# Nanobody substitutions at the helical face of a SiaC family protein

The target was a bacterial protein containing a SiaC family regulatory phosphoprotein domain. Its site was a mostly helical surface on which hydrophobic side chains lay beside numerous acidic ones.

Target sequence: MNDFEIPATESTPLIRADRTAGRLEMSGDSYPENSFELFQPVIDWLAGFLDKVLQPLTLELKLLYLNTSSVRAMMDIFDALQDAHERGQAVAVNWRYDSDNERVADLAAEFKEDYTFPFEIIPGP

Starting nanobody (VHH) sequence: QVQLQESGGGLVQAGGSLRLSCTTSGFTSSIVAISWFRQAPGEEREFVGRIQLYNGIIRYADSVKGRFTISRDNAKNTFYLQMNSLKTEDTAVYYCAAFTSLDMRDYWGQGTQVTVSS

Modelled complex:
Amino acid sequence: MNDFEIPATESTPLIRADRTAGRLEMSGDSYPENSFELFQPVIDWLAGFLDKVLQPLTLELKLLYLNTSSVRAMMDIFDALQDAHERGQAVAVNWRYDSDNERVADLAAEFKEDYTFPFEIIPGP
Amino acid sequence: QVQLQESGGGLVQAGGSLRLSCTTSGFTSSIVAISWFRQAPGEEREFVGRIQLYNGIIRYADSVKGRFTISRDNAKNTFYLQMNSLKTEDTAVYYCAAFTSLDMRDYWGQGTQVTVSS
């Protein structure tokens, strides 16, 4: 798997994958016309990282609105983290939200309930 | 809005079986996943299992793998939790919950009591 960066658009998030840092970043709104095309590189990178590397992985999220297909993609991503966690790999999610937008915190909390790995919902600037 | 109703709870002896039902209504086309949770008195709510409606993939908590099975009645918006080889530790109120895409919220049923006697 190769590192990559996808710049943000009005309707798709910034995505940055960094193997050396053990970090996957996603920020912004997600309303892609083709969610498979957007998220498949992320899912492939994640699978490669989790399969080959015992290094810790942290997801740094500032996702805002997610359409239905983006919600499905994030569930698949978090399921992969949970599987790795159950195998003993150190994984974590930090989901940052604007304190003025509690809807994002509510969404993150609904995902968090399904998982046992460290999953933090962080208010901030 | 999605509405959920659990049924099928009751008293059963250890080693026995019980099947719970979760009937969904309202804007059910917006449901992304159906989850089962349980909560014993004085404990935190515990994930039991989940079915993703898009792809049919099912996950189970380690504590119930091999004993519990989630299934769906495609002719009805009904989901089942088949519980076999029950243990006293399975005693809890069981909830189904629907994660939807419309307002990005879980909707919860009122729960059904399962009591496993030794």

All structures and binding effects described here were computed, and none was measured. Numbering is sequential along each chain and follows no antibody scheme. Every substitution was made in the binder, and each step was compared with the template, the best design up to that point.

## Hydrophobic contacts and the CDR2 polar network

In step 1, the predicted binding call for Y54W+M104F was a large gain. In CDR2, Y54 had rested against target R72, and W54 reached M75 as well. In CDR3, M104 had only grazed the target, whereas F104 packed against its T68, V71 and L107, although binder F99 lost contact with L107. The larger aromatic groups probably buried more nonpolar surface, but this step did not separate their contributions. Both entered the template.

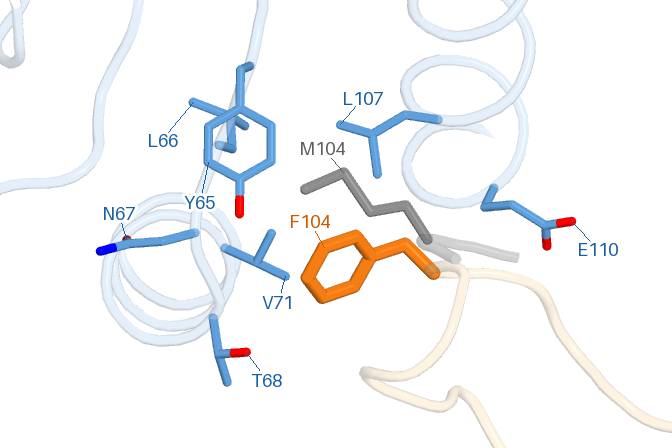
M104F is shown with the old side chain in gray, the new one in orange, and target residues, including T68, V71 and L107, in blue. In every panel, a dashed line is a polar contact in that particular model; a bond that most other predictions lack is treated as absent in the text.

After Q52Y+F104L in step 2, the binder was predicted to hold the target far more loosely than the template did. Q52 in CDR2 had lightly touched target M75, D76 and D79, while F104 had covered the patch around V71. The variant could not be placed reliably, so no contacts were available to explain the loss.

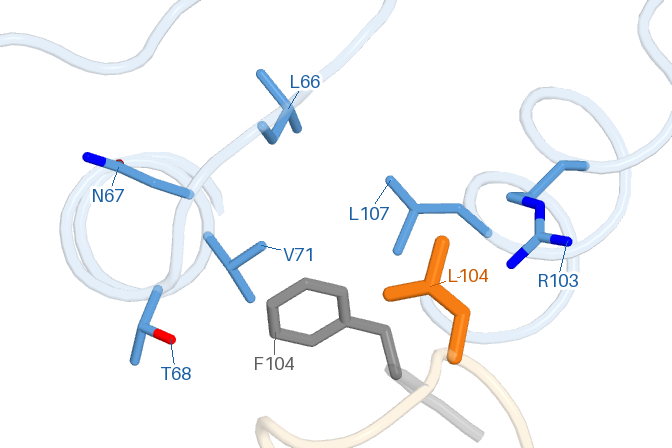
F104L is overlaid on the template's pose near target T68, V71 and L107.

With Q52R installed in step 3, the nanobody was expected to be a far inferior binder. Arginine replaced the light glutamine contacts with salt bridges to target D76 and D79, and binder R59 gained packing against Q82. These apparently favorable contacts did not explain the result, though the cost of desolvating a bulky cation near binder R50 and R59 may have contributed.

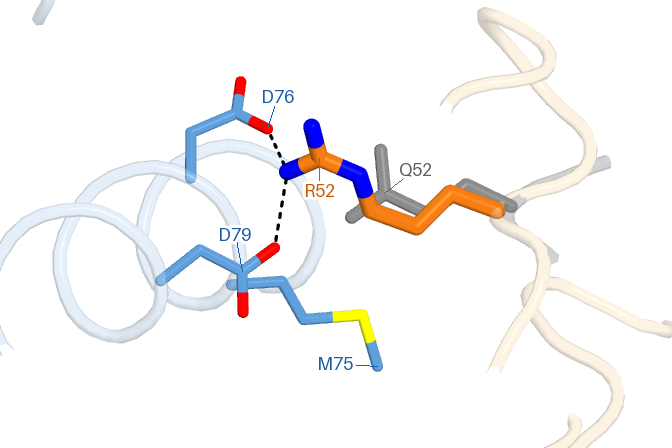
Q52R is shown with target M75, D76 and D79.

Introduced in step 4, R50K+R59W was a large setback for modelled binding. In the template's CDR2, R50 formed salt bridges with target D79 and D114 and a hydrogen bond with Y115. Binder R59 also paired with D79, lay against Y115 and hydrogen-bonded to the D114 backbone. No dependable pose emerged for the variant. Lysine keeps the charge but lacks the branched guanidinium group, and tryptophan is uncharged, so either could have disrupted this network.

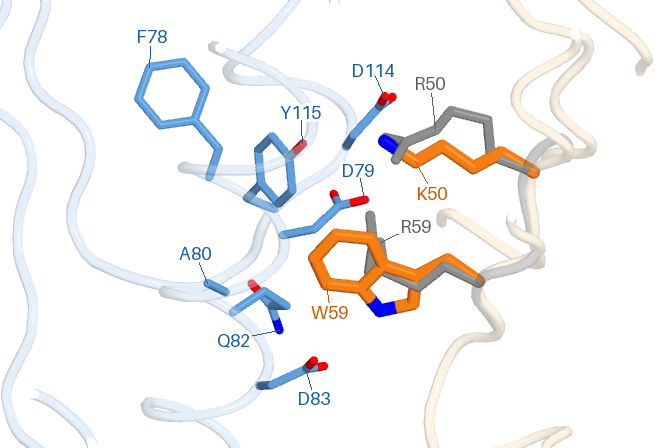
R50K+R59W is overlaid on the template's pose near target D79, D114 and Y115.

## The surface around target T68

Step 5 examined F104Y, which impaired predicted binding. The tyrosine hydrogen-bonded to the backbone of target L66 and lay against target R103 and L107, giving up the phenylalanine's contacts with T68 and V71. Binder F99 regained L107, while binder D106 lost its backbone hydrogen bond to target E110. The added hydroxyl appeared poorly suited to this largely nonpolar patch, and F104 stayed.

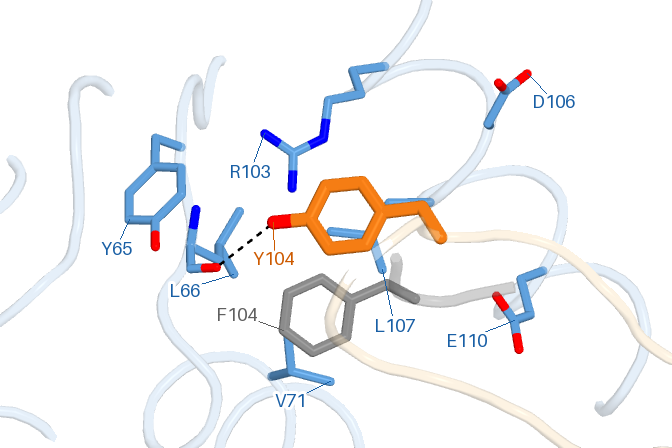
F104Y is shown with target L66, V71, R103 and L107.

In step 6, the computed call for V32L+S101E was a gain. In CDR1, V32 had contacted target M75, whereas the longer L32 met T68. In CDR3, S101 had only brushed T68, but E101 packed against it and formed a hydrogen bond. Closer engagement of this threonine plausibly accounted for the gain, although neither substitution was tested alone. Both were carried forward.

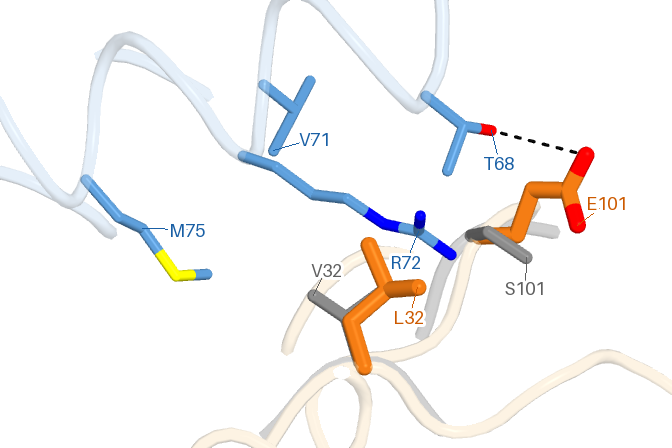
V32L+S101E is shown with target T68, V71, R72 and M75.

## CDR2 and the neighboring loops

After R50E+R59Y in step 7, the modelled hold on the target was far looser than the template's. R50 had bridged target D79 and D114, and R59 in this template paired with D79 and D83. The variant's placement was uncertain, but removing both cations and adding a carboxylate would be likely to repel this acidic surface.

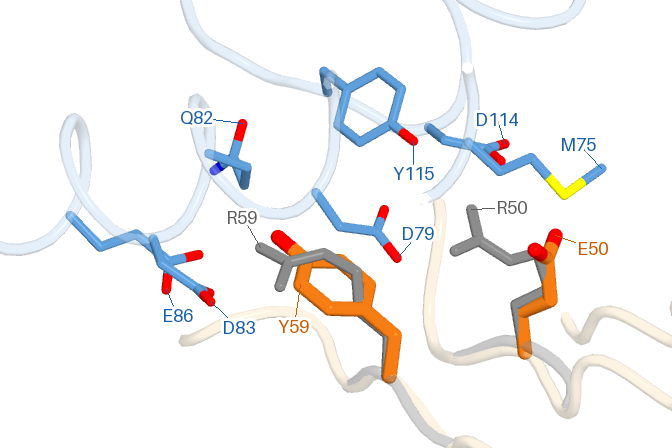
R50E+R59Y is overlaid on the template's pose near target D79, D83 and D114.

With W54Y+L102D installed in step 8, the design was predicted to be an inferior binder. Y54 kept target R72 but lost M75, while binder Q52 gained a hydrogen bond to D79. In CDR3, D102 preserved the backbone hydrogen bond that leucine had made to target R103. The contacts therefore pointed to the smaller ring at position 54, without excluding a cost from the aspartate.

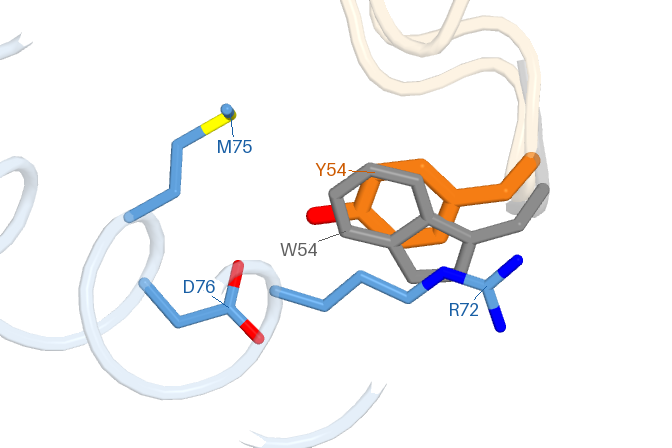
W54Y is shown with target R72, M75 and D76.

Introduced alone in step 9, R59H was a setback for predicted binding. Histidine still touched target D79, but the salt bridges to D79 and D83 and the packing against Q82 disappeared. A shorter, mostly neutral side chain was probably unable to replace arginine along this acidic helix.

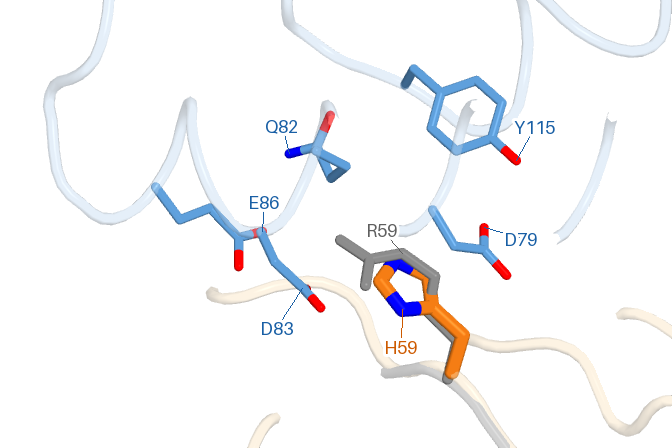
R59H is shown with target D79, Q82 and D83.

Step 10 examined I58T+L102P, which left computed binding about the same. Position 58 in CDR2 made no persistent target contact with either side chain. Proline at 102 lost the backbone hydrogen bond to target R103, suggesting that this bond contributed little. The template was kept unchanged.

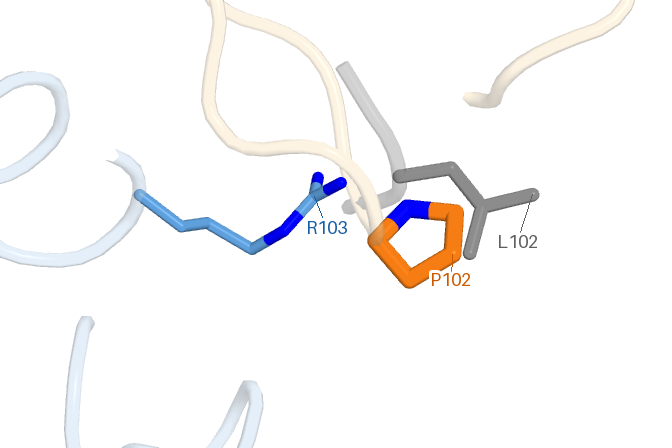
L102P is shown with target R103.

In step 11, the predicted call for R50L+L102E was a large loss. The template had engaged target D79, D114 and Y115 through the R50 side chain, and target R103 through the L102 backbone. No reliable complex was obtained for the variant. Because leucine cannot form salt bridges, R50L seemed the likelier cause, though it was not isolated.

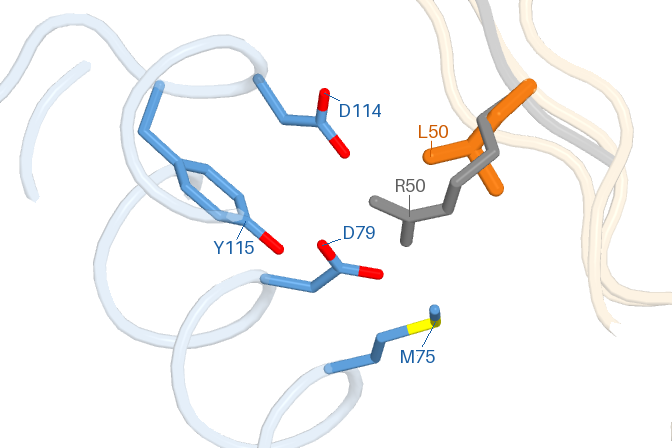
R50L is overlaid on the template's pose near target M75, D79, D114 and Y115.

After Q52L+F104Y in step 12, the binder was expected to hold on more loosely than the template. L52, like glutamine, only skimmed target M75, D76 and D79. F104 lay against target R103 and L107 in this template, whereas Y104 contacted T68, V71 and L107 and hydrogen-bonded to T68. These added contacts did not explain the loss, but its direction agreed with that of F104Y alone.

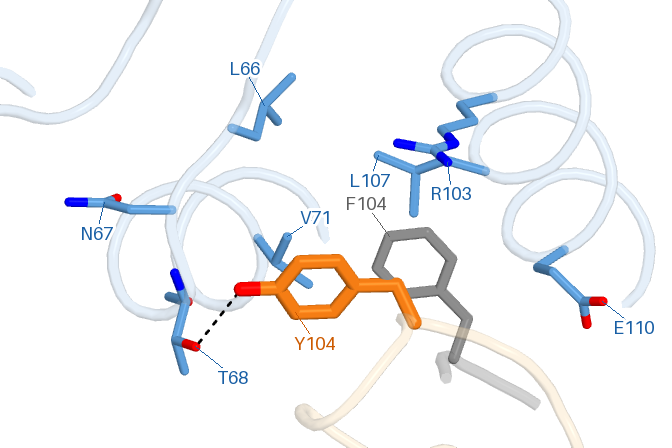
F104Y is shown with target T68, V71, R103 and L107.

With A33K+R50P installed in step 13, the nanobody was modelled as an inferior binder. Proline gave up the arginine's interactions with target D79, D114 and Y115. In CDR1, where A33 had made no lasting contact, K33 lay against M75 and formed a salt bridge with D114. This replacement charge may explain why the loss was milder than in the other variants lacking R50.

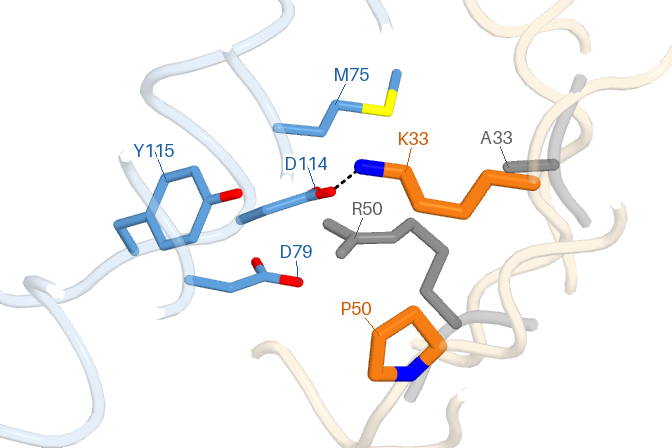
A33K+R50P is shown with target M75, D79, D114 and Y115.

## Packing around target V71, R72 and M75

Introduced in step 14, F99L+F104M was a setback for computed binding. F99 in CDR3 had packed against target V71 and M75, which leucine scarcely reached. M104 contacted target T68 and V71 in place of R103 and L107. Broad aromatic rings probably covered this surface better, although the loss could not be divided between the positions.

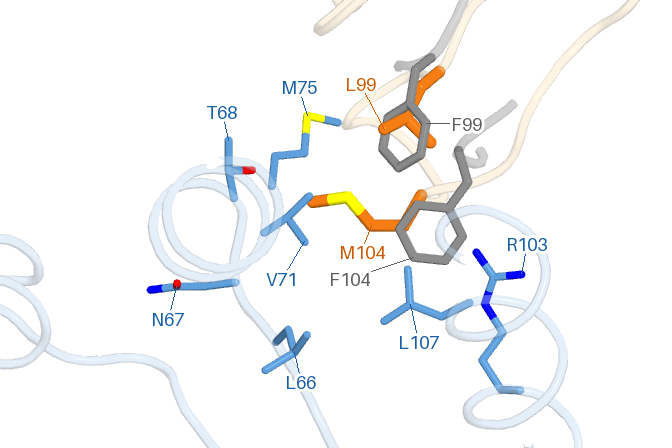
F99L+F104M is shown with target T68, V71, M75 and L107.

Step 15 examined W54Y alone, which weakened predicted binding. As in step 8, tyrosine retained target R72 but lost M75, and a new hydrogen bond from binder Q52 to target D79 did not compensate. This comparison isolated a benefit of tryptophan, most likely because its indole spanned both the arginine and the methionine.

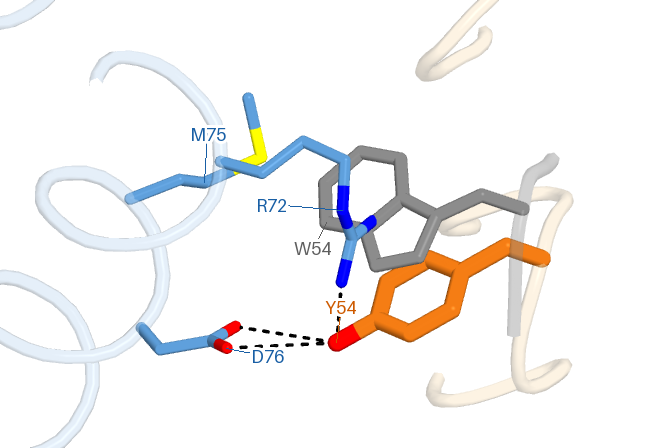
W54Y is shown beside target R72, M75 and D76.

In step 16, the modelled call for L32H+W54Y was a large loss. Y54 again lacked the contact with target M75. H32 lay against R72 and M75 instead of T68, and binder E101 lost its hydrogen bond to T68. Since the pair fared worse than W54Y alone, histidine appeared to add a penalty, perhaps by loosening the contacts around that threonine.

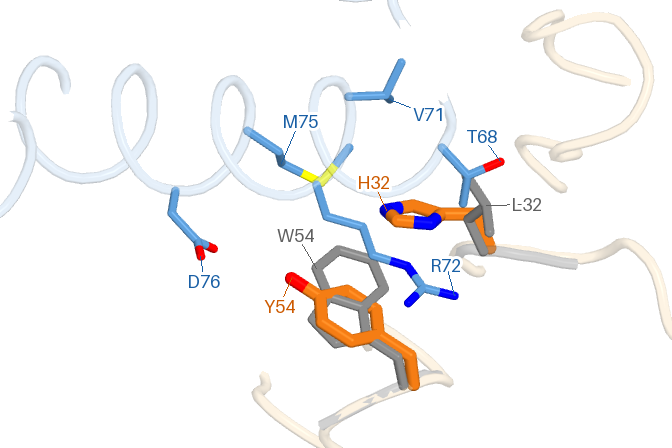
L32H+W54Y is shown with target T68, R72 and M75.

## CDR3 beside target E110, E113 and D114

After D106K in step 17, the binder was predicted to hold the target more tightly than the template did. Binder D106 had placed a negative charge close to target E110. Lysine formed salt bridges with E110, E113 and D114, and also packed against E110 and made backbone hydrogen bonds with it. The charge reversal probably turned repulsion into attraction, and K106 entered the template.

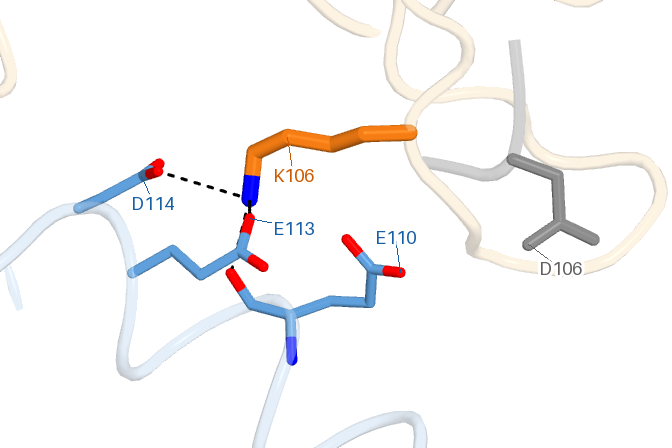
D106K is shown with target E110, E113 and D114.

With F99D installed in step 18, the design was expected to be a far inferior binder. The phenylalanine's packing against target V71, M75 and E110 gave way to a carboxylate near E110 and D114. Elsewhere, binder L32 lost its contact with T68, E101 its hydrogen bond to T68, and Q52 its contact with M75. Lost hydrophobic burial and charge repulsion together probably unsettled the wider interface.

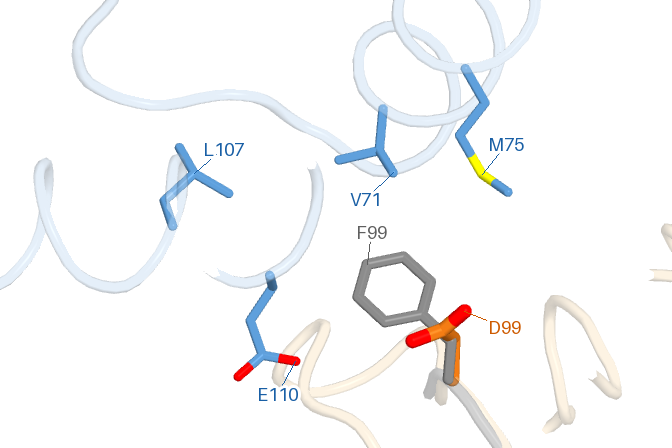
F99D is shown with target V71, M75, L107 and E110.

## The whole interface

The best design was the template from step 17, carrying V32L+Y54W+S101E+M104F+D106K. Its predicted binding was far better than that of the starting design, and its interface was modelled with confidence.

Final sequence: QVQLQESGGGLVQAGGSLRLSCTTSGFTSSILAISWFRQAPGEEREFVGRIQLWNGIIRYADSVKGRFTISRDNAKNTFYLQMNSLKTEDTAVYYCAAFTELDFRKYWGQGTQVTVSS

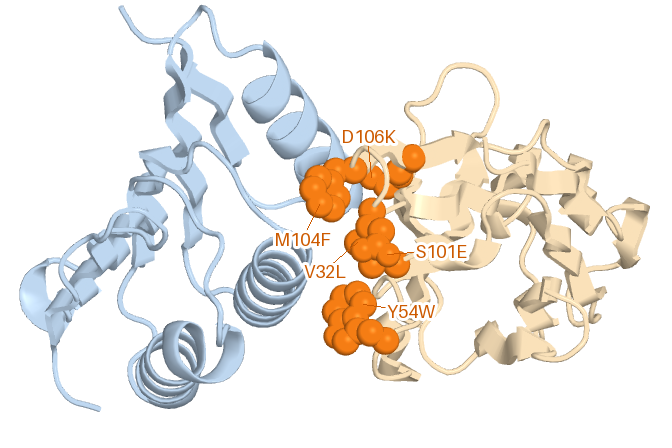
The final complex is shown with the target in pale blue, the binder in pale orange, and the side chains that differ from the start as orange spheres.

The predictions favored an aromatic core on the binder: W54 across target R72 and M75, F99 on V71, M75 and E110, and F104 on T68, V71 and L107. Positive charge was favored alongside it, with R50 between target D79 and D114, R59 at D79, and K106 facing E110, E113 and D114, although the evidence for R50 came only from paired substitutions. Binder L32 and E101 were jointly favored at target T68, and glutamine remained the preferred residue at position 52. Positions 58 and 102 tolerated threonine and proline together.

The predictions argued against shrinking the aromatic side chains, adding a hydroxyl at position 104, replacing the CDR2 arginines, or placing carboxylates against the target's acidic patches. They also disfavored arginine at position 52 despite its salt bridges, so even on this acidic surface, positive charge was favored only at particular positions.